Sequential mutation of a 75-residue minibinder against an AsnC/Lrp ligand binding domain-containing protein

The target was a bacterial transcription regulator AsnC/Lrp ligand binding domain-containing protein, and the sequence used may be one domain of it.

Target sequence: MREQVLAIIEKNSRINIKELAVILGVEEIDIANELKAMEEEGIICGYHTMIDWEKTSIEKVTALIEVRITPQRGQGYDKIAERIYKYPEVNSVYLISGGYDLLVTLEGKSLKSVSTFVSDKLSTLEGVLSTATHFILKKYKDHGTILTKKYEDTREKVTP

Starting minibinder sequence: SRVDEMFDLAEELIREAVKLFPIDRENGIKYLKAAISVLETLKEVLEKMGEEARGLLHIVEDFIRNLKEHLRAYQ

A model of the two together, with the target as the first chain:
Amino acid sequence: MREQVLAIIEKNSRINIKELAVILGVEEIDIANELKAMEEEGIICGYHTMIDWEKTSIEKVTALIEVRITPQRGQGYDKIAERIYKYPEVNSVYLISGGYDLLVTLEGKSLKSVSTFVSDKLSTLEGVLSTATHFILKKYKDHGTILTKKYEDTREKVTP
Amino acid sequence: SRVDEMFDLAEELIREAVKLFPIDRENGIKYLKAAISVLETLKEVLEKMGEEARGLLHIVEDFIRNLKEHLRAYQ
């Protein structure tokens, strides 16, 4: 039951418990208890709303930062990653394969504020050898949500 | 500040270019070229500011390089 609930709510977090109970053929109380248990256990870590800020009066700048860490004996990446993700400007931190060690995403109110955060906070962090900054110029799709759809012509859209 | 203003202007020009590319590629290119020109001027200002601007200078240099690559893809 647990995985079936997760598969549904991953795509529709606004589905109500009654609908889930009908789909899965179980009691509403069992769904409610399972959701609560998964939240308490941290299986469900949070809920996120996908917003296209370009359609609002609020402007945001997002950047992807590749971070190279000083190789040190016995040191994991965990301490440096923790120092990075504690900054509220940081949206994500990933340990990655390749020529860089961490991939960090940032969000700020302007090109200047993001650039300044990278130059003043991220690049100067102990253990950081170098950074490479990639400003996101346009978001086509993000976390499974298409952000470039136009509403004006529904005949061209794939129907839900 | 002048640095702030140039960052803001470049950002605005890039937003206009991105909006225009799917509907008016020629003007999208003009806006992208203008953004690059503003960033080149910003680079010169940062170069004159010395050591304390070195981090910002690096970011601006990389951004100019990347935008020029995008420009070539549209031309």

Both the structures and the effects on binding described here were computed, with each mutant judged by the score of its predicted complex; nothing was measured.

The first mutant, E11L+V18N, changed two positions on the binder's first helix. In the starting design, Glu11 packed against the target's Leu111 and hydrogen-bonded to that residue's backbone, while its negative charge lay close to that of the target's Glu59. Val18, further along the helix, packed on Leu137 and Lys138 in a target loop. The double mutant was inferior by the score, and the starting design remained the current lead. Leu11 still packed on Leu111 and now also on Glu59, but it could not form the side-chain hydrogen bond. Asn18 gained a hydrogen bond to the backbone of Leu137 and kept its packing on Lys138. A likely contribution to the loss was the exchange of a hydrogen-bonding side chain for a purely greasy one at position 11, though the pair does not show which mutation mattered more.

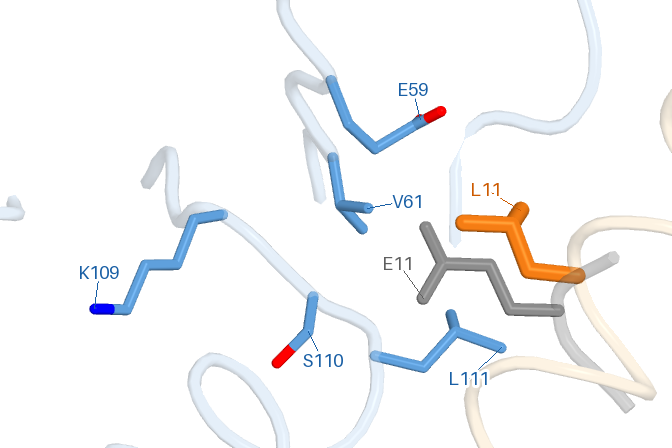
Close-up of E11L, with the old side chain in gray, the new one in orange and the target's Glu59, Val61, Lys109, Ser110 and Leu111 in blue. Dashes in these pictures mark polar contacts in a single prediction; some don't hold up in repeat predictions, and the text doesn't count them.

The next mutant was K30R+N66D. Lys30, on the binder's second helix, had no steady contact with the target. Asn66, on the third helix, made only marginal contact with the target's Thr133 and His134, which lie on a strand. This mutant was superior by the score and became the current lead. Arg30 still had no steady target contact, whereas Asp66 formed a hydrogen bond with His134. The binder's His58 also gained a hydrogen bond to the backbone of the target's Thr131. An acidic side chain probably suits a neighboring histidine, which can accept a hydrogen bond or carry positive charge, but the two mutations had not yet been separated.

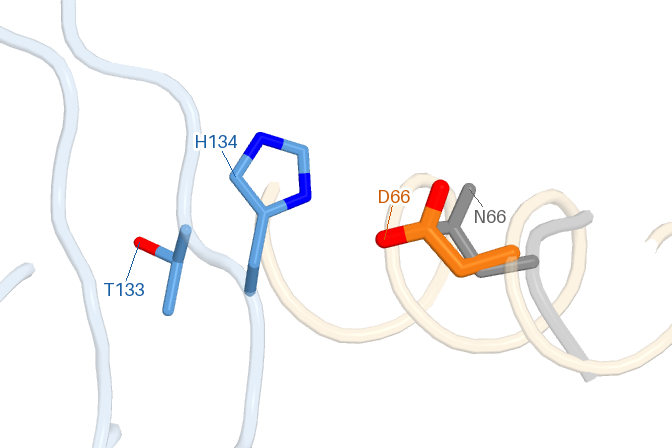
Close-up of N66D, with the target's Thr133 and His134 drawn.

D66N then changed position 66 alone, while Arg30 stayed in place. Asp66 had been hydrogen-bonded to the target's His134. The mutant was inferior by the score, so Asp66 was retained. Asn66 had no steady contact with the target, although the binder's Asp4 gained packing on the target's Lys112. Since asparagine is almost the same size as aspartate, the missing negative charge is the likeliest reason. The comparison isolates the benefit of Asp66 in this background and leaves the effect of K30R undetermined.

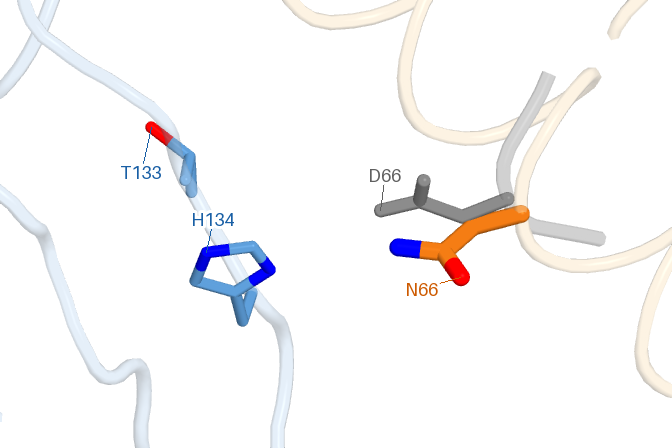
Close-up of D66N, with the target's Thr133 and His134 drawn.

I59W placed a large aromatic side chain in the middle of the third helix's contact surface. Ile59 had packed against the target's Ser115, Val118 and Ser119 on a helix and Thr133 and Phe135 on a strand. By the score the mutant was far inferior, and the current lead was unchanged. Trp59 was not placed with confidence in the model, so its new contacts cannot be interpreted. The likely problem was size, as tryptophan is much bulkier than isoleucine and this position was already surrounded by target residues.

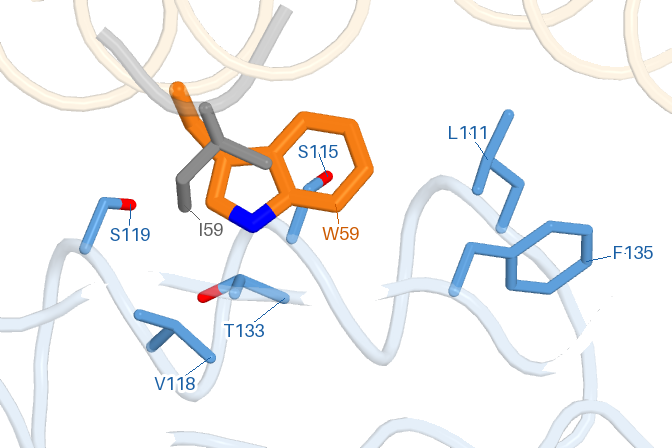
Close-up of I59W, with the target's Leu111, Ser115, Val118, Ser119, Thr133 and Phe135 drawn.

In D62A+F63L, two adjacent residues of the third helix were both made smaller. Asp62 had lain at the margin of the target's Thr131, Ala132 and Thr133, and Phe63 had packed on Leu111, Phe135 and Leu137. The score put this mutant in an inferior position, and neither mutation was kept. Ala62 had no steady target contact, and Leu63 held on to Leu111 and Phe135 but not Leu137. The hydrogen bonds from the binder's His58 and Asp66 were lost as well. Leucine is smaller than phenylalanine and lacks its aromatic ring, which may explain the reduced packing, but the share owed to each mutation is unknown.

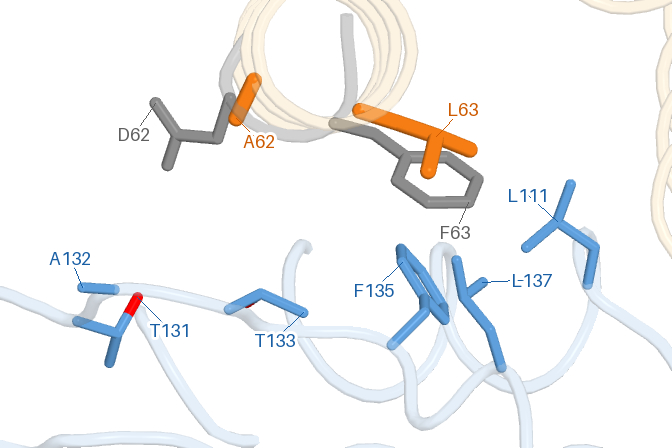
Close-up of F63L and D62A, with the target's Leu111, Thr131, Ala132, Thr133, Phe135 and Leu137 drawn.

E11L+F63W returned to position 11 and enlarged the aromatic residue at 63. In the current lead, Glu11 packed on the target's Val61, Ser110 and Leu111 and hydrogen-bonded to the backbone of Leu111, still near the like charge of Glu59. Phe63 packed on Leu111, Phe135 and Leu137. The result was far inferior by the score, leaving the current lead in place. Leu11 packed on Glu59, Val61, Leu111 and Phe135, and Trp63 on Leu111, Thr133 and Phe135. Elsewhere, the binder's Arg15 lost its salt bridge with the target's Glu54, and Ile59 no longer packed on Phe135. The bulk of tryptophan may have disturbed the neighboring packing, but the loss cannot be assigned to one mutation.

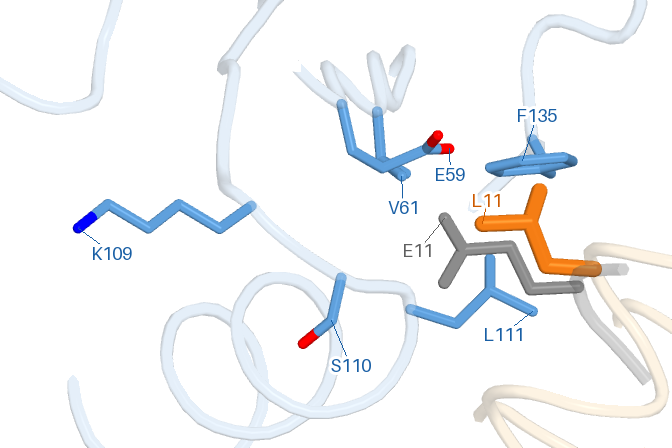
Close-up of E11L, with the target's Glu59, Val61, Lys109, Ser110, Leu111 and Phe135 drawn.

I14A+I59F paired a reduction on the first helix with an enlargement on the third. Ile14 had only grazed the target's Leu137, while Ile59 packed on Ser115, Val118, Ser119, Thr133 and Phe135. This mutant, too, was far inferior by the score and was not carried forward. Ala14 remained at the edge of Leu137. Phe59 packed on Leu111, Ser115 and Thr133, giving up Val118, Ser119 and Phe135, and the binder's Phe63 no longer packed on Leu137. Phenylalanine is larger than isoleucine, and its bulk probably fitted poorly at position 59, although I14A may also have contributed.

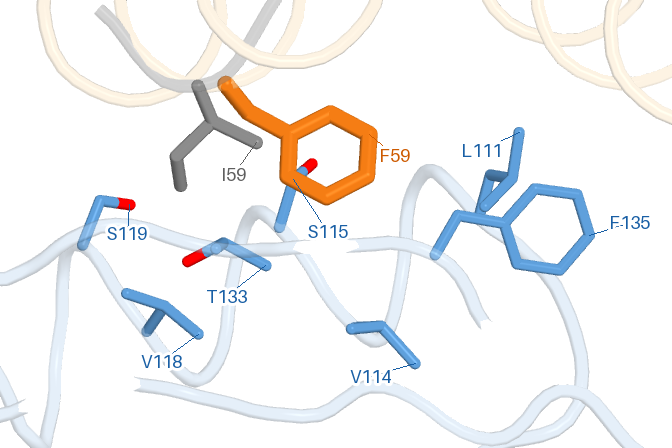
Close-up of I59F, with the target's Leu111, Val114, Ser115, Val118, Ser119, Thr133 and Phe135 drawn.

I59V made the same position slightly smaller. Ile59 was still packed against the target's Ser115, Val118, Ser119, Thr133 and Phe135. The mutant proved superior by the score and became the current lead. Val59 kept all of those contacts except Ser119. The binder's Asp62 gained a hydrogen bond to the backbone of the target's Thr133, and Asp4 gained packing on Lys112. Valine is one carbon shorter but equally greasy, so the likely advantage was a less crowded fit that kept most of the packing.

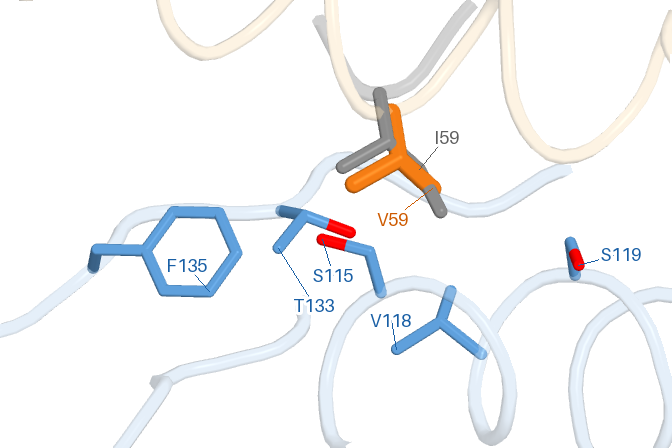
Close-up of I59V, with the target's Ser115, Val118, Ser119, Thr133 and Phe135 drawn.

D62N tested the residue that now hydrogen-bonded to the backbone of the target's Thr133. It was inferior by the score, and Asp62 stayed. Asn62 made the same hydrogen bond, while the binder's Glu11 lost its packing on the target's Ser110. The contacts at position 62 therefore do not explain the result. The change removed a negative charge with little change in size, so charge may have mattered in a way the contacts do not show.

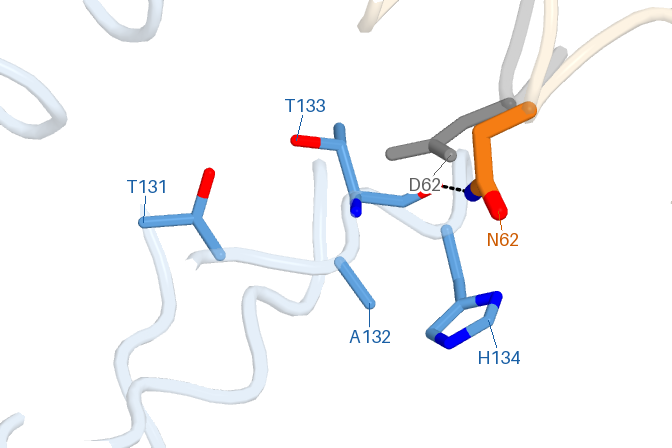
Close-up of D62N, with the target's Thr131, Ala132, Thr133 and His134 drawn.

L13Y+D62N combined that mutation with one on the first helix. Leu13 had no steady target contact, and Asp62 was hydrogen-bonded to the backbone of Thr133. Once more the mutant was inferior by the score, and the current lead stood. Tyr13 did not reach the target, and Asn62 again preserved its hydrogen bond. D62N had already been inferior alone, so it may account for this result, though the contacts offer no direct explanation.

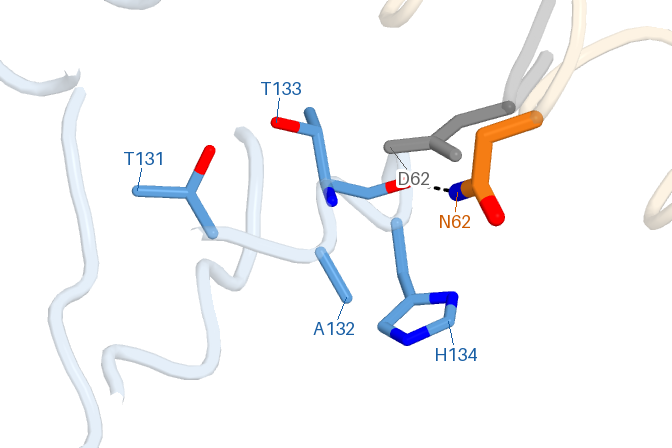
Close-up of D62N, with the target's Thr131, Ala132, Thr133 and His134 drawn.

A10R exchanged a small residue on the first helix for a long, positively charged one. Ala10 had made only slight contact with the target's Leu111. The mutant was far inferior by the score, and Ala10 was kept. Arg10 did pack on Leu111, but the binder's Arg15 lost its salt bridge with Glu54, its packing on Glu59 and its hydrogen bond to the backbone of Lys60. The added bulk or positive charge probably disturbed the neighboring contacts, at a cost greater than the value of the new packing.

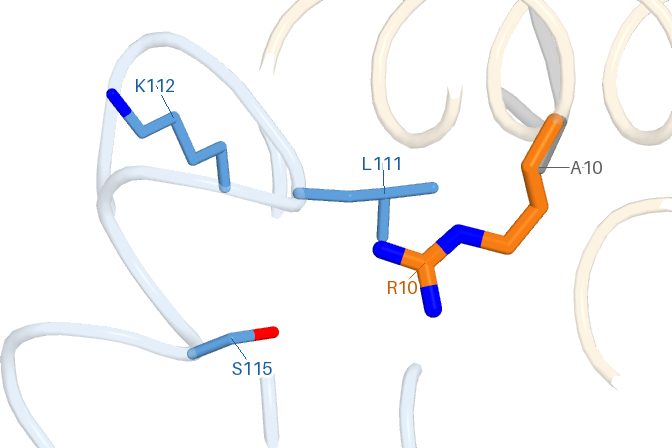
Close-up of A10R, with the target's Leu111, Lys112 and Ser115 drawn.

L13Y was then examined by itself. Leu13 had no steady contact with the target. The mutant was indistinguishable from the current lead by the score, and the lead was left as it was. Tyr13 had no steady target contact either, which is consistent with the absence of an effect. This also makes D62N the more likely source of the loss in the earlier pair.

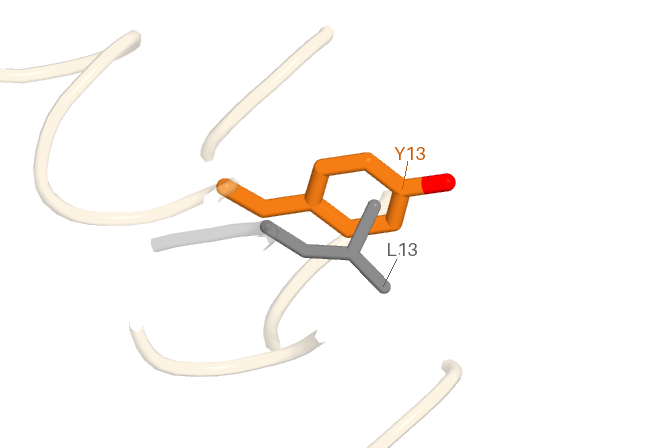
Close-up of L13Y, where no target residue is close enough to be drawn.

V59M put a longer, unbranched side chain at position 59. Val59 had packed on the target's Ser115, Val118, Thr133 and Phe135. By the score this mutant was far inferior, and Val59 remained. Met59 packed on the same four residues, but two nearby hydrogen bonds were lost, from the binder's His58 to the backbone of Thr131 and from Asp62 to the backbone of Thr133. Methionine is longer than valine, and accommodating it probably disturbed its surroundings even though the direct packing survived.

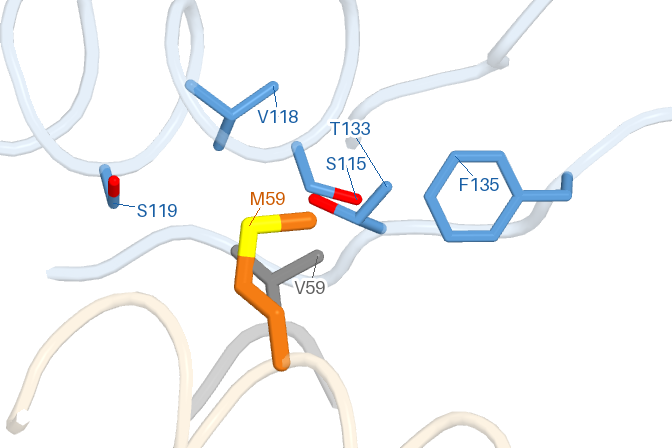
Close-up of V59M, with the target's Ser115, Val118, Ser119, Thr133 and Phe135 drawn.

E11Q+E12R altered the charge of two neighboring residues on the first helix. Glu11 packed on the target's Ser110 and Leu111 and hydrogen-bonded to the backbone of Leu111, despite the like charge of nearby Glu59. Glu12 had no steady target contact. The pair was inferior by the score and was not adopted. Gln11 reproduced the packing and hydrogen bond of Glu11, and Arg12 stayed clear of the target, but the binder's Arg15 lost its salt bridge with Glu54. The altered charge near Arg15 may have been responsible, and the two mutations cannot be separated. Removing the apparent repulsion with Glu59 did not, in this pair, yield a better prediction.

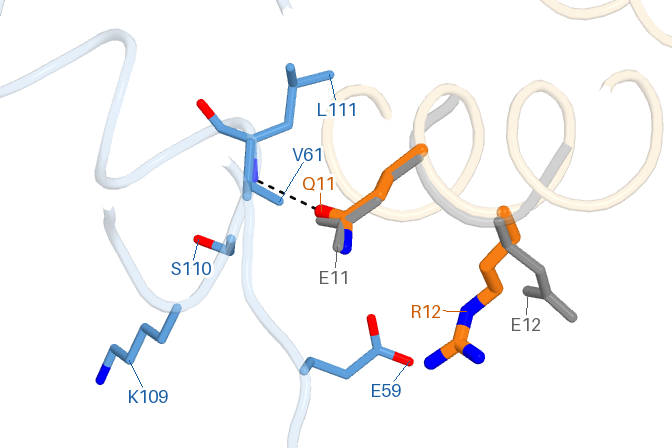
Close-up of E11Q and E12R, with the target's Glu59, Val61, Lys109, Ser110 and Leu111 drawn.

V59T kept a side chain of similar size and branching but made it polar. Val59 had packed on Ser115, Val118, Thr133 and Phe135 of the target. The mutant was inferior by the score, so valine was again retained. Thr59 packed only on Ser115 and Thr133. Some neighboring contacts were gained, including Ile14 on Phe135 and Asp62 on Ala132, while Phe63 exchanged its packing on Leu137 for packing on Thr133. The hydroxyl group probably suited the greasy surfaces of Val118 and Phe135 less well than valine's methyl group.

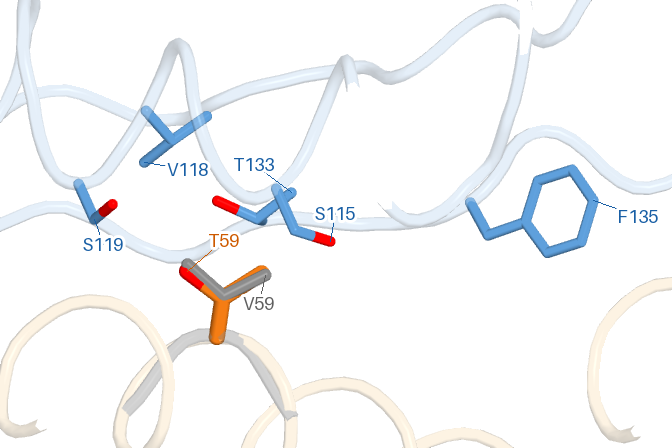
Close-up of V59T, with the target's Ser115, Val118, Ser119, Thr133 and Phe135 drawn.

A10L+L67P changed one residue on each of the two contacting helices. Ala10 had only slight contact with the target's Leu111, and Leu67 packed on Leu137. The mutant was far inferior by the score, and the current lead was unchanged. Leu10 packed on Leu111, but Pro67 had no steady target contact, and the binder's Arg15 lost its hydrogen bond to the backbone of Lys60. Proline fits poorly within a helix, which is a plausible cause, but A10L was not tested separately.

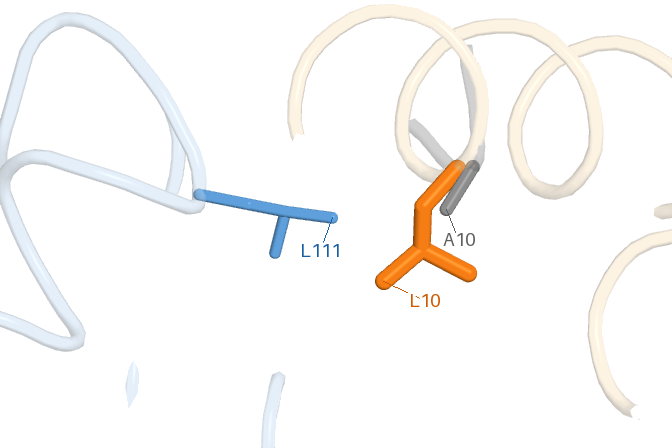
Close-up of A10L, with the target's Leu111 drawn.

The best design overall was therefore the starting sequence with K30R+N66D+I59V, and it was far superior to the starting design by the score.

Final minibinder sequence: SRVDEMFDLAEELIREAVKLFPIDRENGIRYLKAAISVLETLKEVLEKMGEEARGLLHVVEDFIRDLKEHLRAYQ

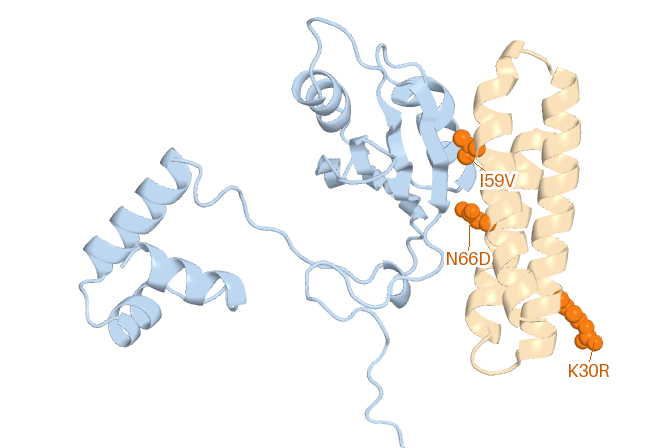
The whole final complex, with the target in pale blue, the binder in pale orange and the side chains that differ from the start shown as orange spheres.

Taken together, the predictions favor a binder that presents two helices to this target. On the third helix, position 59 faces Ser115, Val118, Thr133 and Phe135 and favors a compact, branched, greasy side chain. Valine was preferred to isoleucine, methionine and threonine in single changes; tryptophan was also far inferior to isoleucine, and phenylalanine fared badly in a pair. Position 66 favors aspartate beside His134, and position 62 favors aspartate over asparagine, for reasons the contacts leave open. Phe63 packs on Leu111, Phe135 and Leu137; both leucine and tryptophan there came with inferior scores, but only alongside other mutations.

On the first helix, the predictions favor keeping Arg15 near the acidic Glu54 and Glu59, and Asp4 near the basic Lys112, although neither binder residue was itself mutated. Position 10 favors a small residue over arginine, and leucine there remains unresolved. Glu11 is best retained on present evidence, since its replacements were inferior, though always in pairs. Phe7 packs on Leu111, Lys112 and Ser115 and was never varied. Position 13 tolerates leucine or tyrosine, as it does not reach the target. What the predictions advise against is added bulk at position 59, a long charged side chain at position 10, loss of the acidic groups at 62 and 66 and, more tentatively, proline at position 67.